# Swapping side chains on a nanobody against a DUF4926 protein

The target is a DUF4926 domain-containing protein from a Rubrobacteraceae bacterium.

Target sequence: MAQSVKKTGGYEAFDIVHLPEAVPDAGLEAGQPAVVDSVYDDGRGNTMLLAEISRQHEDPTVVLLDIEVKDDGTLKIVSYSTMSA

Starting nanobody, numbered sequentially along the chain: QVQLVESGGGSVQAGGSLRLSCAASGSISRIDRLGWFRQAPGKEREGVAALDLGNGIAYYADSVKGRFTVSLDNAKNTVYLQMNSLKPEDTALYYCAAKVSLDSSGRYRRQKLYWGQGTQVTVSA

Computed backbone of the complex, before any changes:
Amino acid sequence: MAQSVKKTGGYEAFDIVHLPEAVPDAGLEAGQPAVVDSVYDDGRGNTMLLAEISRQHEDPTVVLLDIEVKDDGTLKIVSYSTMSA
Amino acid sequence: QVQLVESGGGSVQAGGSLRLSCAASGSISRIDRLGWFRQAPGKEREGVAALDLGNGIAYYADSVKGRFTVSLDNAKNTVYLQMNSLKPEDTALYYCAAKVSLDSSGRYRRQKLYWGQGTQVTVSA
Repeated sequence: MAQSVKKTGGYEAFDIVHLPEAVPDAGLEAGQPAVVDSVYDDGRGNTMLLAEISRQHEDPTVVLLDIEVKDDGTLKIVSYSTMSA
Repeated sequence: QVQLVESGGGSVQAGGSLRLSCAASGSISRIDRLGWFRQAPGKEREGVAALDLGNGIAYYADSVKGRFTVSLDNAKNTVYLQMNSLKPEDTALYYCAAKVSLDSSGRYRRQKLYWGQGTQVTVSA
């Protein structure tokens, strides 16, 4: 069974990734699962993930993270933004 | 599968107001969230406001709370961003974005983010 289609950077939308490090200002912990919303190229040849973590209970929030997929497969959080109710 | 058409950008003086519109068409029944991002020259892209279509909760960046309001016209599938008390710091290219669930069976839902082309907002001192 062979597939000729290749995921961009080995990722696609709907994948779960785990944060490589904490983001204390956003209340996020290392290893926390985030959902990949999209995979994109930053215009410099880097594969990027737009990922999110959402909370729907008390103090609802959405944190969006831009994550670089490094050549060795490790992840680096490049930036984040938070929206809250 | 989803097309987003933005309008309403322009130039205003600080303290002014603008209303951005984003009309969604295509496979719109699967849209989970409609929202707005912005990017100013030399800065990272940031989320501005979003509306979750499942539960009706509106989300805002801290920098715009109390000044911007996101809303939806269900009949026209159009999301609006009412921008009041505008500041020069709000100058940016504003993008509409739609988070869409792709059809999938089973317990895992696939999602994709669709973008509009952007509309420029310029706020002069």

All structures and effects of sequence changes described here are inferred by computation rather than measured.

## Y59D/R110H

Problem: The starting nanobody is the template. Its CDR2 residue Tyr59 hydrogen-bonds to the target's Gln56 and lies against target residues Pro60, Thr61, Val62, Met83 and Ser84. Its CDR3 residue Arg110 forms a salt bridge with the target's Glu12 and rests on Phe14. What do aspartate and histidine do here?

Solution: Predicted binding is reduced, and the variant has no reliable placement. A short, charged aspartate probably covers Tyr59's largely nonpolar patch poorly, though either swap could be responsible.

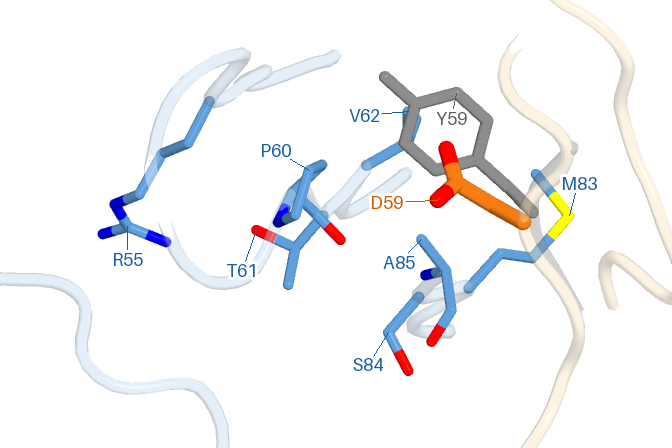
Y59D on the template's pose near target Pro60, Val62 and Met83, with the old side chain gray, the new one orange and target residues blue. The close-ups each come from a single predicted structure, whose polar contacts are dashed; the text goes by what most predictions agree on, which may be fewer bonds.

## Y108I/R110V

Problem: In CDR3, Tyr108 grazes the target's Phe14 and Ile16, while Arg110 pairs with its Glu12. What if both become branched hydrocarbons?

Solution: Predicted binding is essentially unchanged, and the template stays. Ile108 makes no lasting contact and Val110 only brushes the target's Ala13, so the salt bridge appears dispensable.

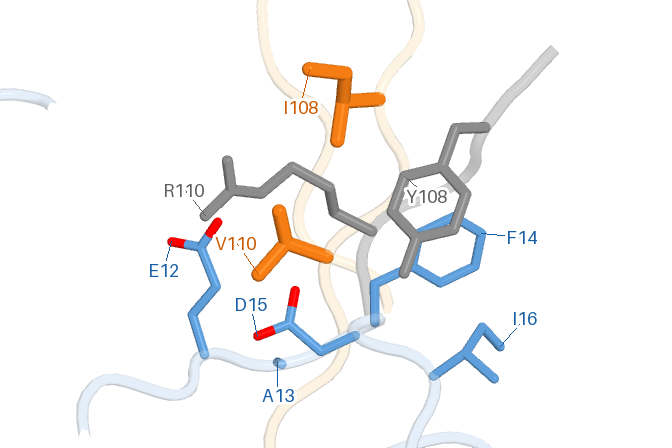
Y108I/R110V beside target Glu12, Ala13, Phe14 and Ile16.

## A50M/Y59D

Problem: Ala50 and Tyr59, both in CDR2, share the target's Met83. Can a longer side chain at 50 complement a shorter one at 59?

Solution: The pair is predicted to destabilize the complex, and no dependable pose emerges. Methionine may crowd a snug site, but losing the ring at 59 could be enough alone.

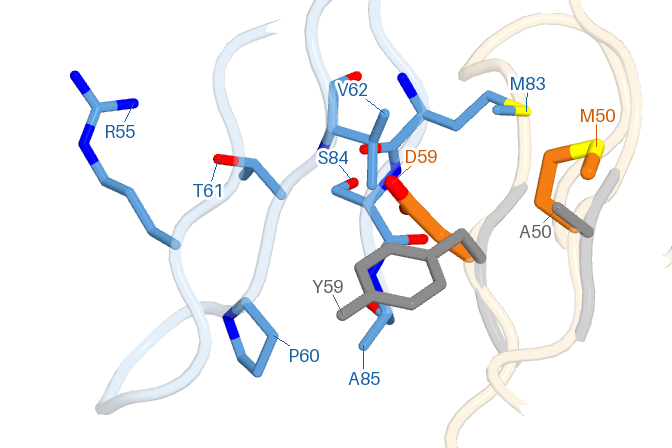
A50M/Y59D on the template's pose near target Val62 and Met83.

## K99L/R109M

Problem: In CDR3, Lys99 forms salt bridges with the target's Asp37 and Glu52, and Arg109 leans on its Phe14. How do uncharged replacements fare?

Solution: They are expected to reduce affinity, with the docking left uncertain. Leucine cannot balance two carboxylates, which makes K99L the likelier cause.

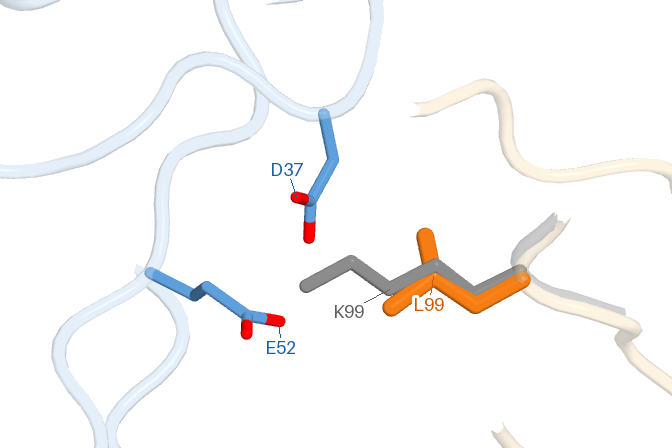
K99L on the template's pose beside target Asp37 and Glu52.

## Y59F/K99I/S104K

Problem: This variant removes Tyr59's hydroxyl and Lys99's charge, and puts lysine at CDR3's Ser104, which has no stable target contact. What follows?

Solution: The modelled interface deteriorates, leaving no trustworthy arrangement. A lysine at 104 presumably cannot replace one facing the target's acids. Because Lys99 goes too, phenylalanine at 59 cannot be judged separately.

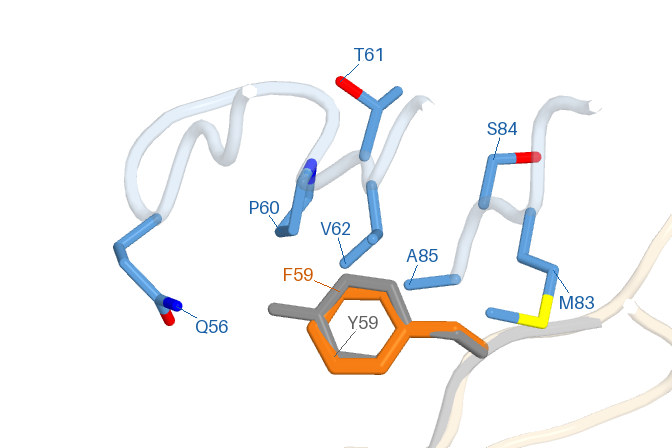
Y59F on the template's pose near target Gln56, Pro60 and Met83.

## Y59Q/L113I

Problem: Tyr59 becomes glutamine, and CDR3's Leu113, lightly touching the target's Asp37, Ser38 and Leu50, becomes its isomer. What is the effect?

Solution: Predicted binding is reduced, and the nanobody's position is unresolved. Glutamine can hydrogen-bond but lacks a broad ring, probably a greater loss than any from the conservative swap at 113.

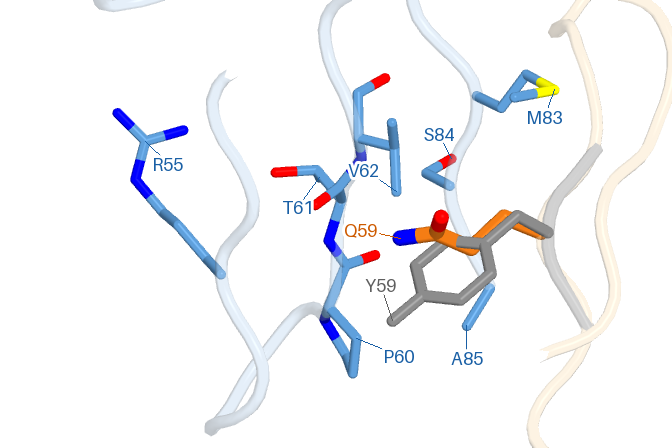
Y59Q on the template's pose near target Pro60, Val62 and Met83.

## R33V/Y59W

Problem: Arg33 in CDR1 joins Lys99 in pairing with the target's Asp37 and Glu52. What happens with valine there and a larger ring replacing Tyr59?

Solution: The variant is predicted to destabilize the complex and yields no convincing pose. Valine gives up the salt bridges, and tryptophan may not fit. The two effects cannot be separated.

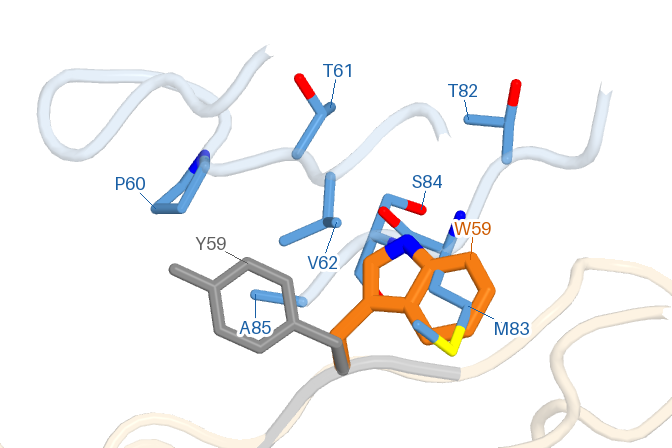
Y59W on the template's pose near target Pro60, Met83 and Ser84.

## I57M/A58Y

Problem: In CDR2, Ile57 skims the target's Gln56 and Ala85, and Ala58 skims its Ser84 and Ala85. How do methionine and tyrosine behave at this edge?

Solution: Expected affinity falls, and the placement becomes doubtful. Such light contacts explain little, although added bulk might disturb the strand carrying Tyr59.

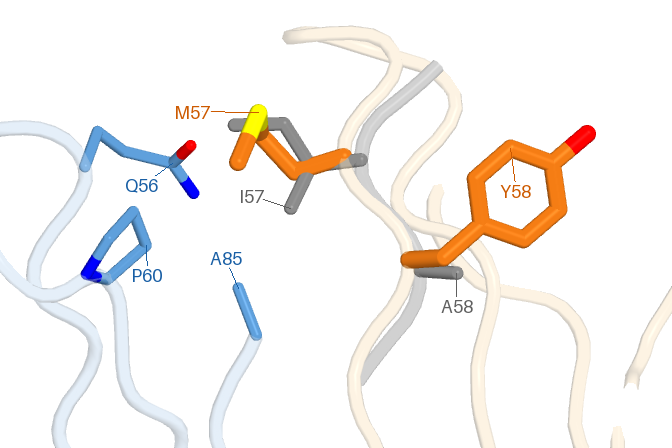
I57M/A58Y on the template's pose near target Gln56, Pro60 and Ala85.

## I57S/L113M

Problem: The binder's Ile57 and Leu113 both touch the target only faintly. What do a small serine and a flexible methionine bring?

Solution: The modelled interface deteriorates, with no settled pose. The original contacts do not account for this.

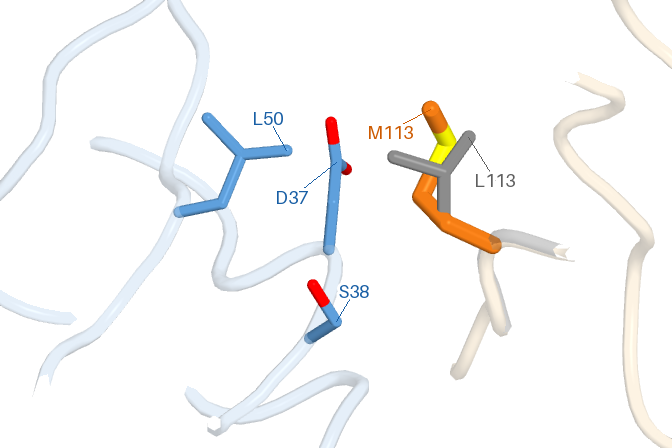
L113M on the template's pose near target Asp37, Ser38 and Leu50.

## Y59S/R110L/K112Y

Problem: Tyr59 loses its ring, Arg110 loses its charge, and CDR3's Lys112, just reaching the target's Asp37, becomes aromatic. What is the balance?

Solution: Predicted binding is reduced, and no orientation is reliable. Since position 110 has already tolerated valine, suspicion falls more on tiny Ser59, with Tyr112 another possibility.

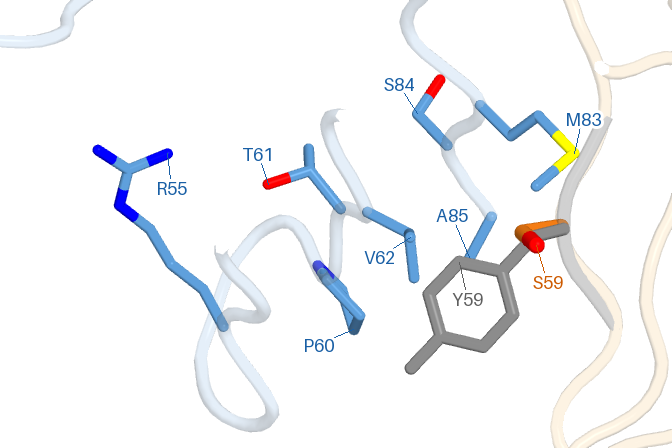
Y59S on the template's pose near target Pro60, Val62 and Met83.

## D52V/R109F

Problem: Asp52 in CDR2 has no persistent target contact, while Arg109 lies against the target's Phe14. How does making both hydrophobic turn out?

Solution: This is expected to reduce affinity, and the docking is indeterminate. No ring stacking can be established. Asp52 may help shape its loop, or Arg109 may suit this acidic target better.

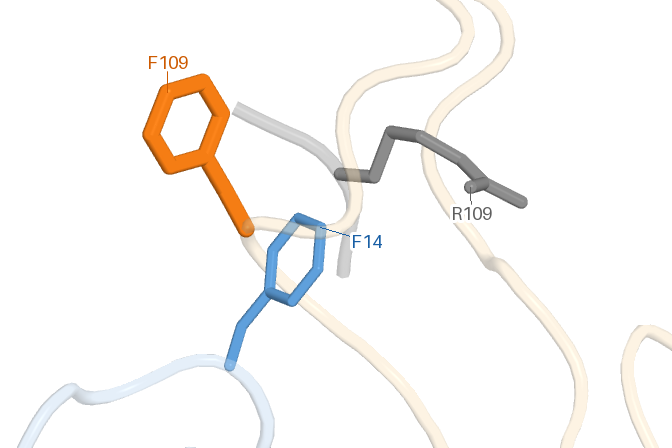
R109F on the template's pose beside target Phe14.

## R110G/Q111W

Problem: The CDR3 neighbors Arg110 and Gln111 both rest on the target's Phe14, and Arg110 also pairs with its Glu12. What comes of glycine followed by tryptophan?

Solution: Predicted binding is improved, and this variant becomes the template. Gly110 grazes Phe14, Trp111 lightly meets the target's Ala13, Phe14 and Asp37, and the binder's Leu113 now settles against target Leu50. Glycine may let the loop accommodate the large ring, though neither swap is tested alone.

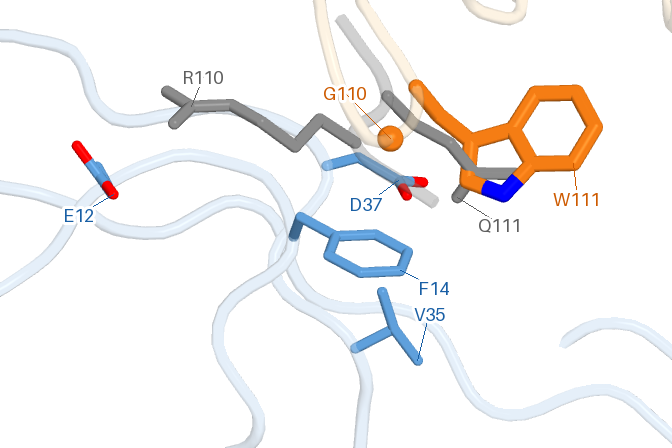
R110G/Q111W near target Glu12, Phe14, Val35 and Asp37.

## R107V/Y108T

Problem: In this template, neither Arg107 nor Tyr108 of CDR3 keeps hold of the target. What do smaller, branched residues change?

Solution: The modelled interface improves, and both swaps enter the template. Val107 stays clear of the target, but Thr108 and Trp111 now both press on its Phe14, while Leu113 releases its Leu50. Trimming the loop plausibly lets it sit closer around Phe14.

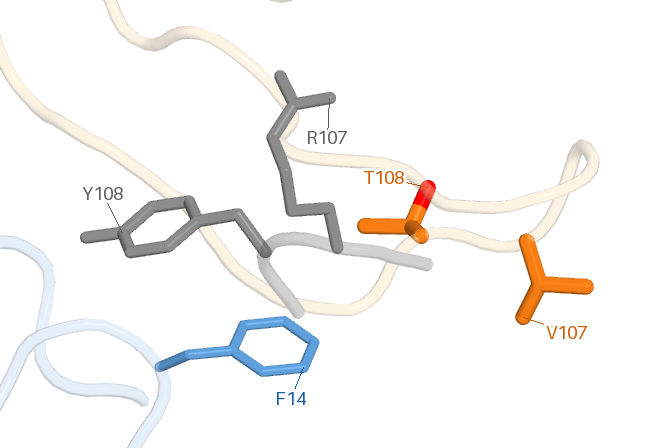
R107V/Y108T near target Phe14, with the old binder overlaid on the new pose.

## N55T/Y59Q

Problem: CDR2's Asn55 brushes the target's Gln56, and Tyr59 retains its original contacts. With CDR3 remodelled, what do threonine and glutamine do?

Solution: Predicted binding is sharply reduced, and no credible pose remains. Y59Q gives a loss with a second partner swap, strengthening the inference that the ring matters.

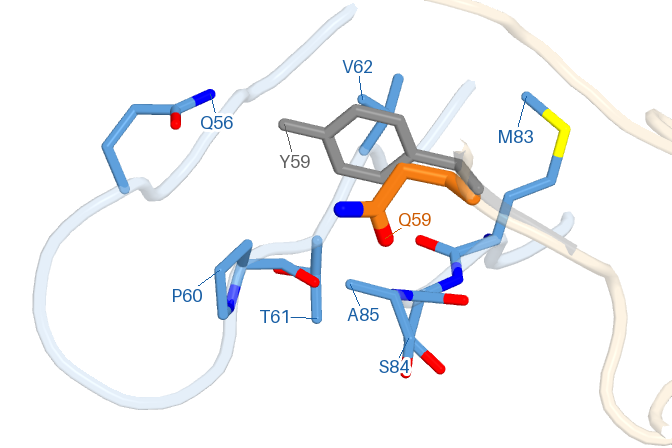
Y59Q on the template's pose near target Gln56, Pro60 and Met83.

## Y59E/W111L

Problem: Tyr59 covers its usual patch, and Trp111 lies on the target's Phe14 and Val35. What if glutamate and leucine replace these rings?

Solution: The swaps are predicted to destabilize the complex. The nanobody docks differently, with Leu111 against the target's Val62, Met83 and Ala85, and Glu59 near its like-charged Glu12. Removing both rings probably leaves too little to hold the earlier orientation.

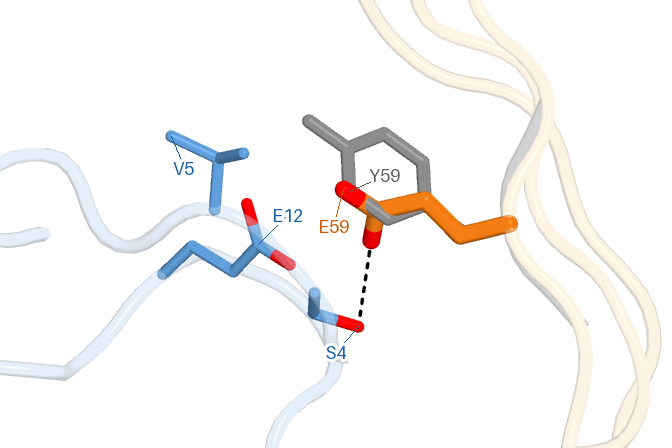
Y59E near target Ser4, Val5 and Glu12, with the old binder overlaid on the new pose.

## R33Y/G110T

Problem: Arg33 now forms its salt bridge with the target's Glu52 alone, and Gly110 just reaches its Phe14. How do tyrosine and threonine compare?

Solution: The modelled interface deteriorates greatly, and the pose is unreliable. Tyrosine cannot supply the positive charge, and threonine may restrict the backbone beside Trp111.

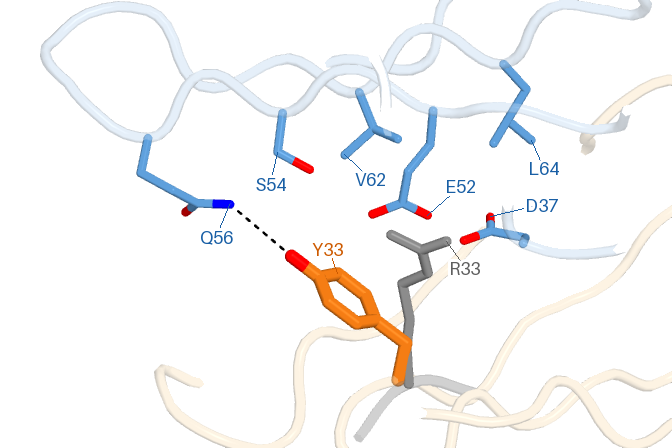
R33Y near target Asp37, Glu52 and Gln56.

## R33N/I57D/Y59R

Problem: Arg33, paired with target Glu52, turns neutral. Ile57, grazing target Ala85, turns acidic, and Tyr59 turns basic. What does this redistribution of charge do?

Solution: A large drop in affinity is expected, with no well-defined docking. Losing both the salt bridge and the ring is a likely reason, and Asp57 adds negative charge near an acidic target.

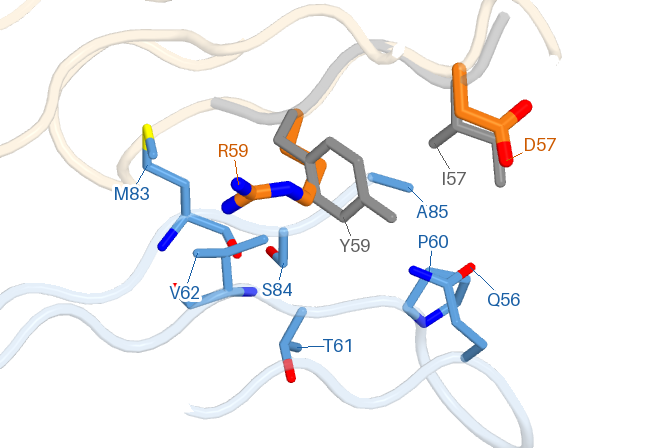
I57D/Y59R on the template's pose near target Gln56, Pro60 and Ala85.

## D32I/A58V/S101G

Problem: Asp32 in CDR1 and Ser101 in CDR3 make no consistent target contact, and Ala58 only skims the target's Ser84 and Ala85. What do isoleucine at 32, valine at 58 and glycine at 101 do?

Solution: The trio is expected to enhance affinity greatly and joins the template. None of the three gains a contact, but Trp111 adds a hydrogen bond to the backbone of the target's Asp37. The benefit seems indirect, perhaps through loop shape or one less negative charge, and no single swap can take credit.

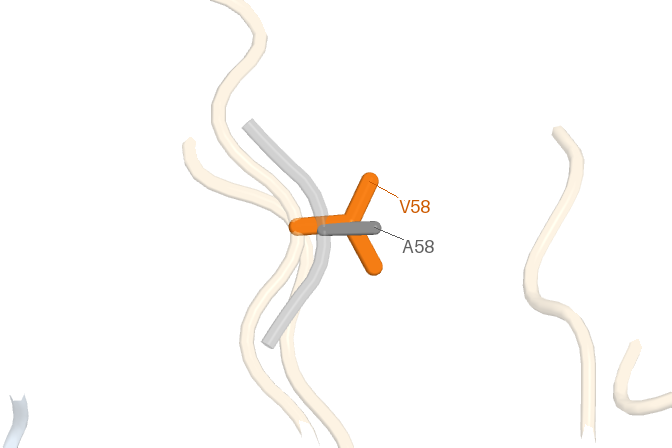
A58V, with no target residue close enough to be drawn.

## D52A/L113Y

Problem: The binder's Asp52 now grazes the target's Gln56, and Leu113 rests on its Ser38. What happens when the first shrinks and the second grows?

Solution: Predicted binding is greatly reduced. Tyr113 lies against the target's Asp37 and Leu50, and Trp111 gains a hydrogen bond to that aspartate, but Ala52 has no lasting contact and Thr108 leaves target Phe14. Tyrosine may displace CDR3, or Asp52 may support CDR2, as both variants replacing it fare worse.

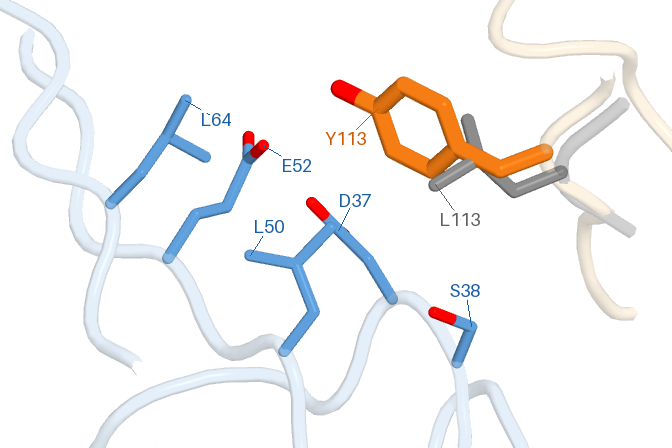
L113Y near target Asp37, Ser38 and Leu50.

## What this target wants from a binder

The best design carries D32I/A58V/S101G/R107V/Y108T/R110G/Q111W. Its predicted binding is much improved over the start, and its modelled interface is moderately confident.

Final sequence: QVQLVESGGGSVQAGGSLRLSCAASGSISRIIRLGWFRQAPGKEREGVAALDLGNGIVYYADSVKGRFTVSLDNAKNTVYLQMNSLKPEDTALYYCAAKVGLDSSGVTRGWKLYWGQGTQVTVSA

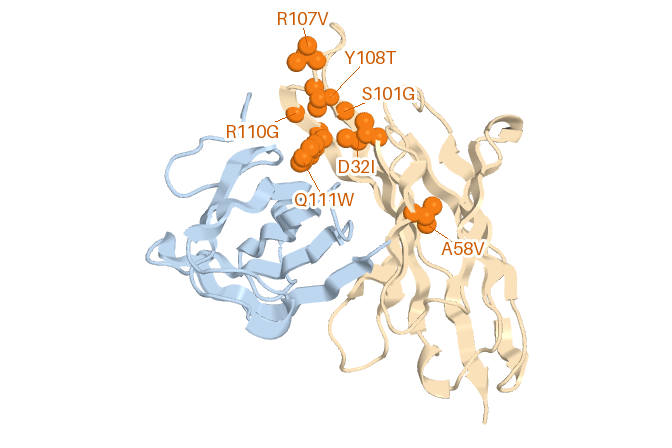
The final complex, with the target pale blue, the binder pale orange and side chains that differ from the start as orange spheres.

The predictions favor keeping the binder's Tyr59 across the target's Pro60, Thr61, Val62, Met83 and Ser84, with small Ala50 also on Met83. They favor positive side chains facing the acids: Lys99 with target Asp37 and Glu52, and Arg33 with Glu52. Every variant replacing Tyr59, Lys99 or Arg33 fares worse, though always alongside other swaps.

In CDR3, they favor a large ring among small neighbors. Trp111 covers the target's Phe14 and Val35 through Asp37, hydrogen-bonding to the backbone of Val36 and Asp37. Gly110 sits beside it, Thr108 meets target Phe14, and Leu113 rests on target Ser38. The salt bridge to target Glu12 appears unnecessary.

The framework, never varied here, supplies much of the rest. The binder's Phe37, Glu44 and Trp115 lie against the target's Leu64, Ser79 and Leu50 respectively, and Arg45 pairs with target Asp66. Binder residues Gly47, Tyr60 and Lys65 hydrogen-bond along the target's tail at Ser81, Ser84 and Ala85.

The predictions argue against stripping the rings at 59 and 111 or neutralizing 33 and 99. They also suggest caution at the binder's Asp52, Ile57 and Leu113, where every variant tried is predicted to bind less well, even when the original contacts look modest.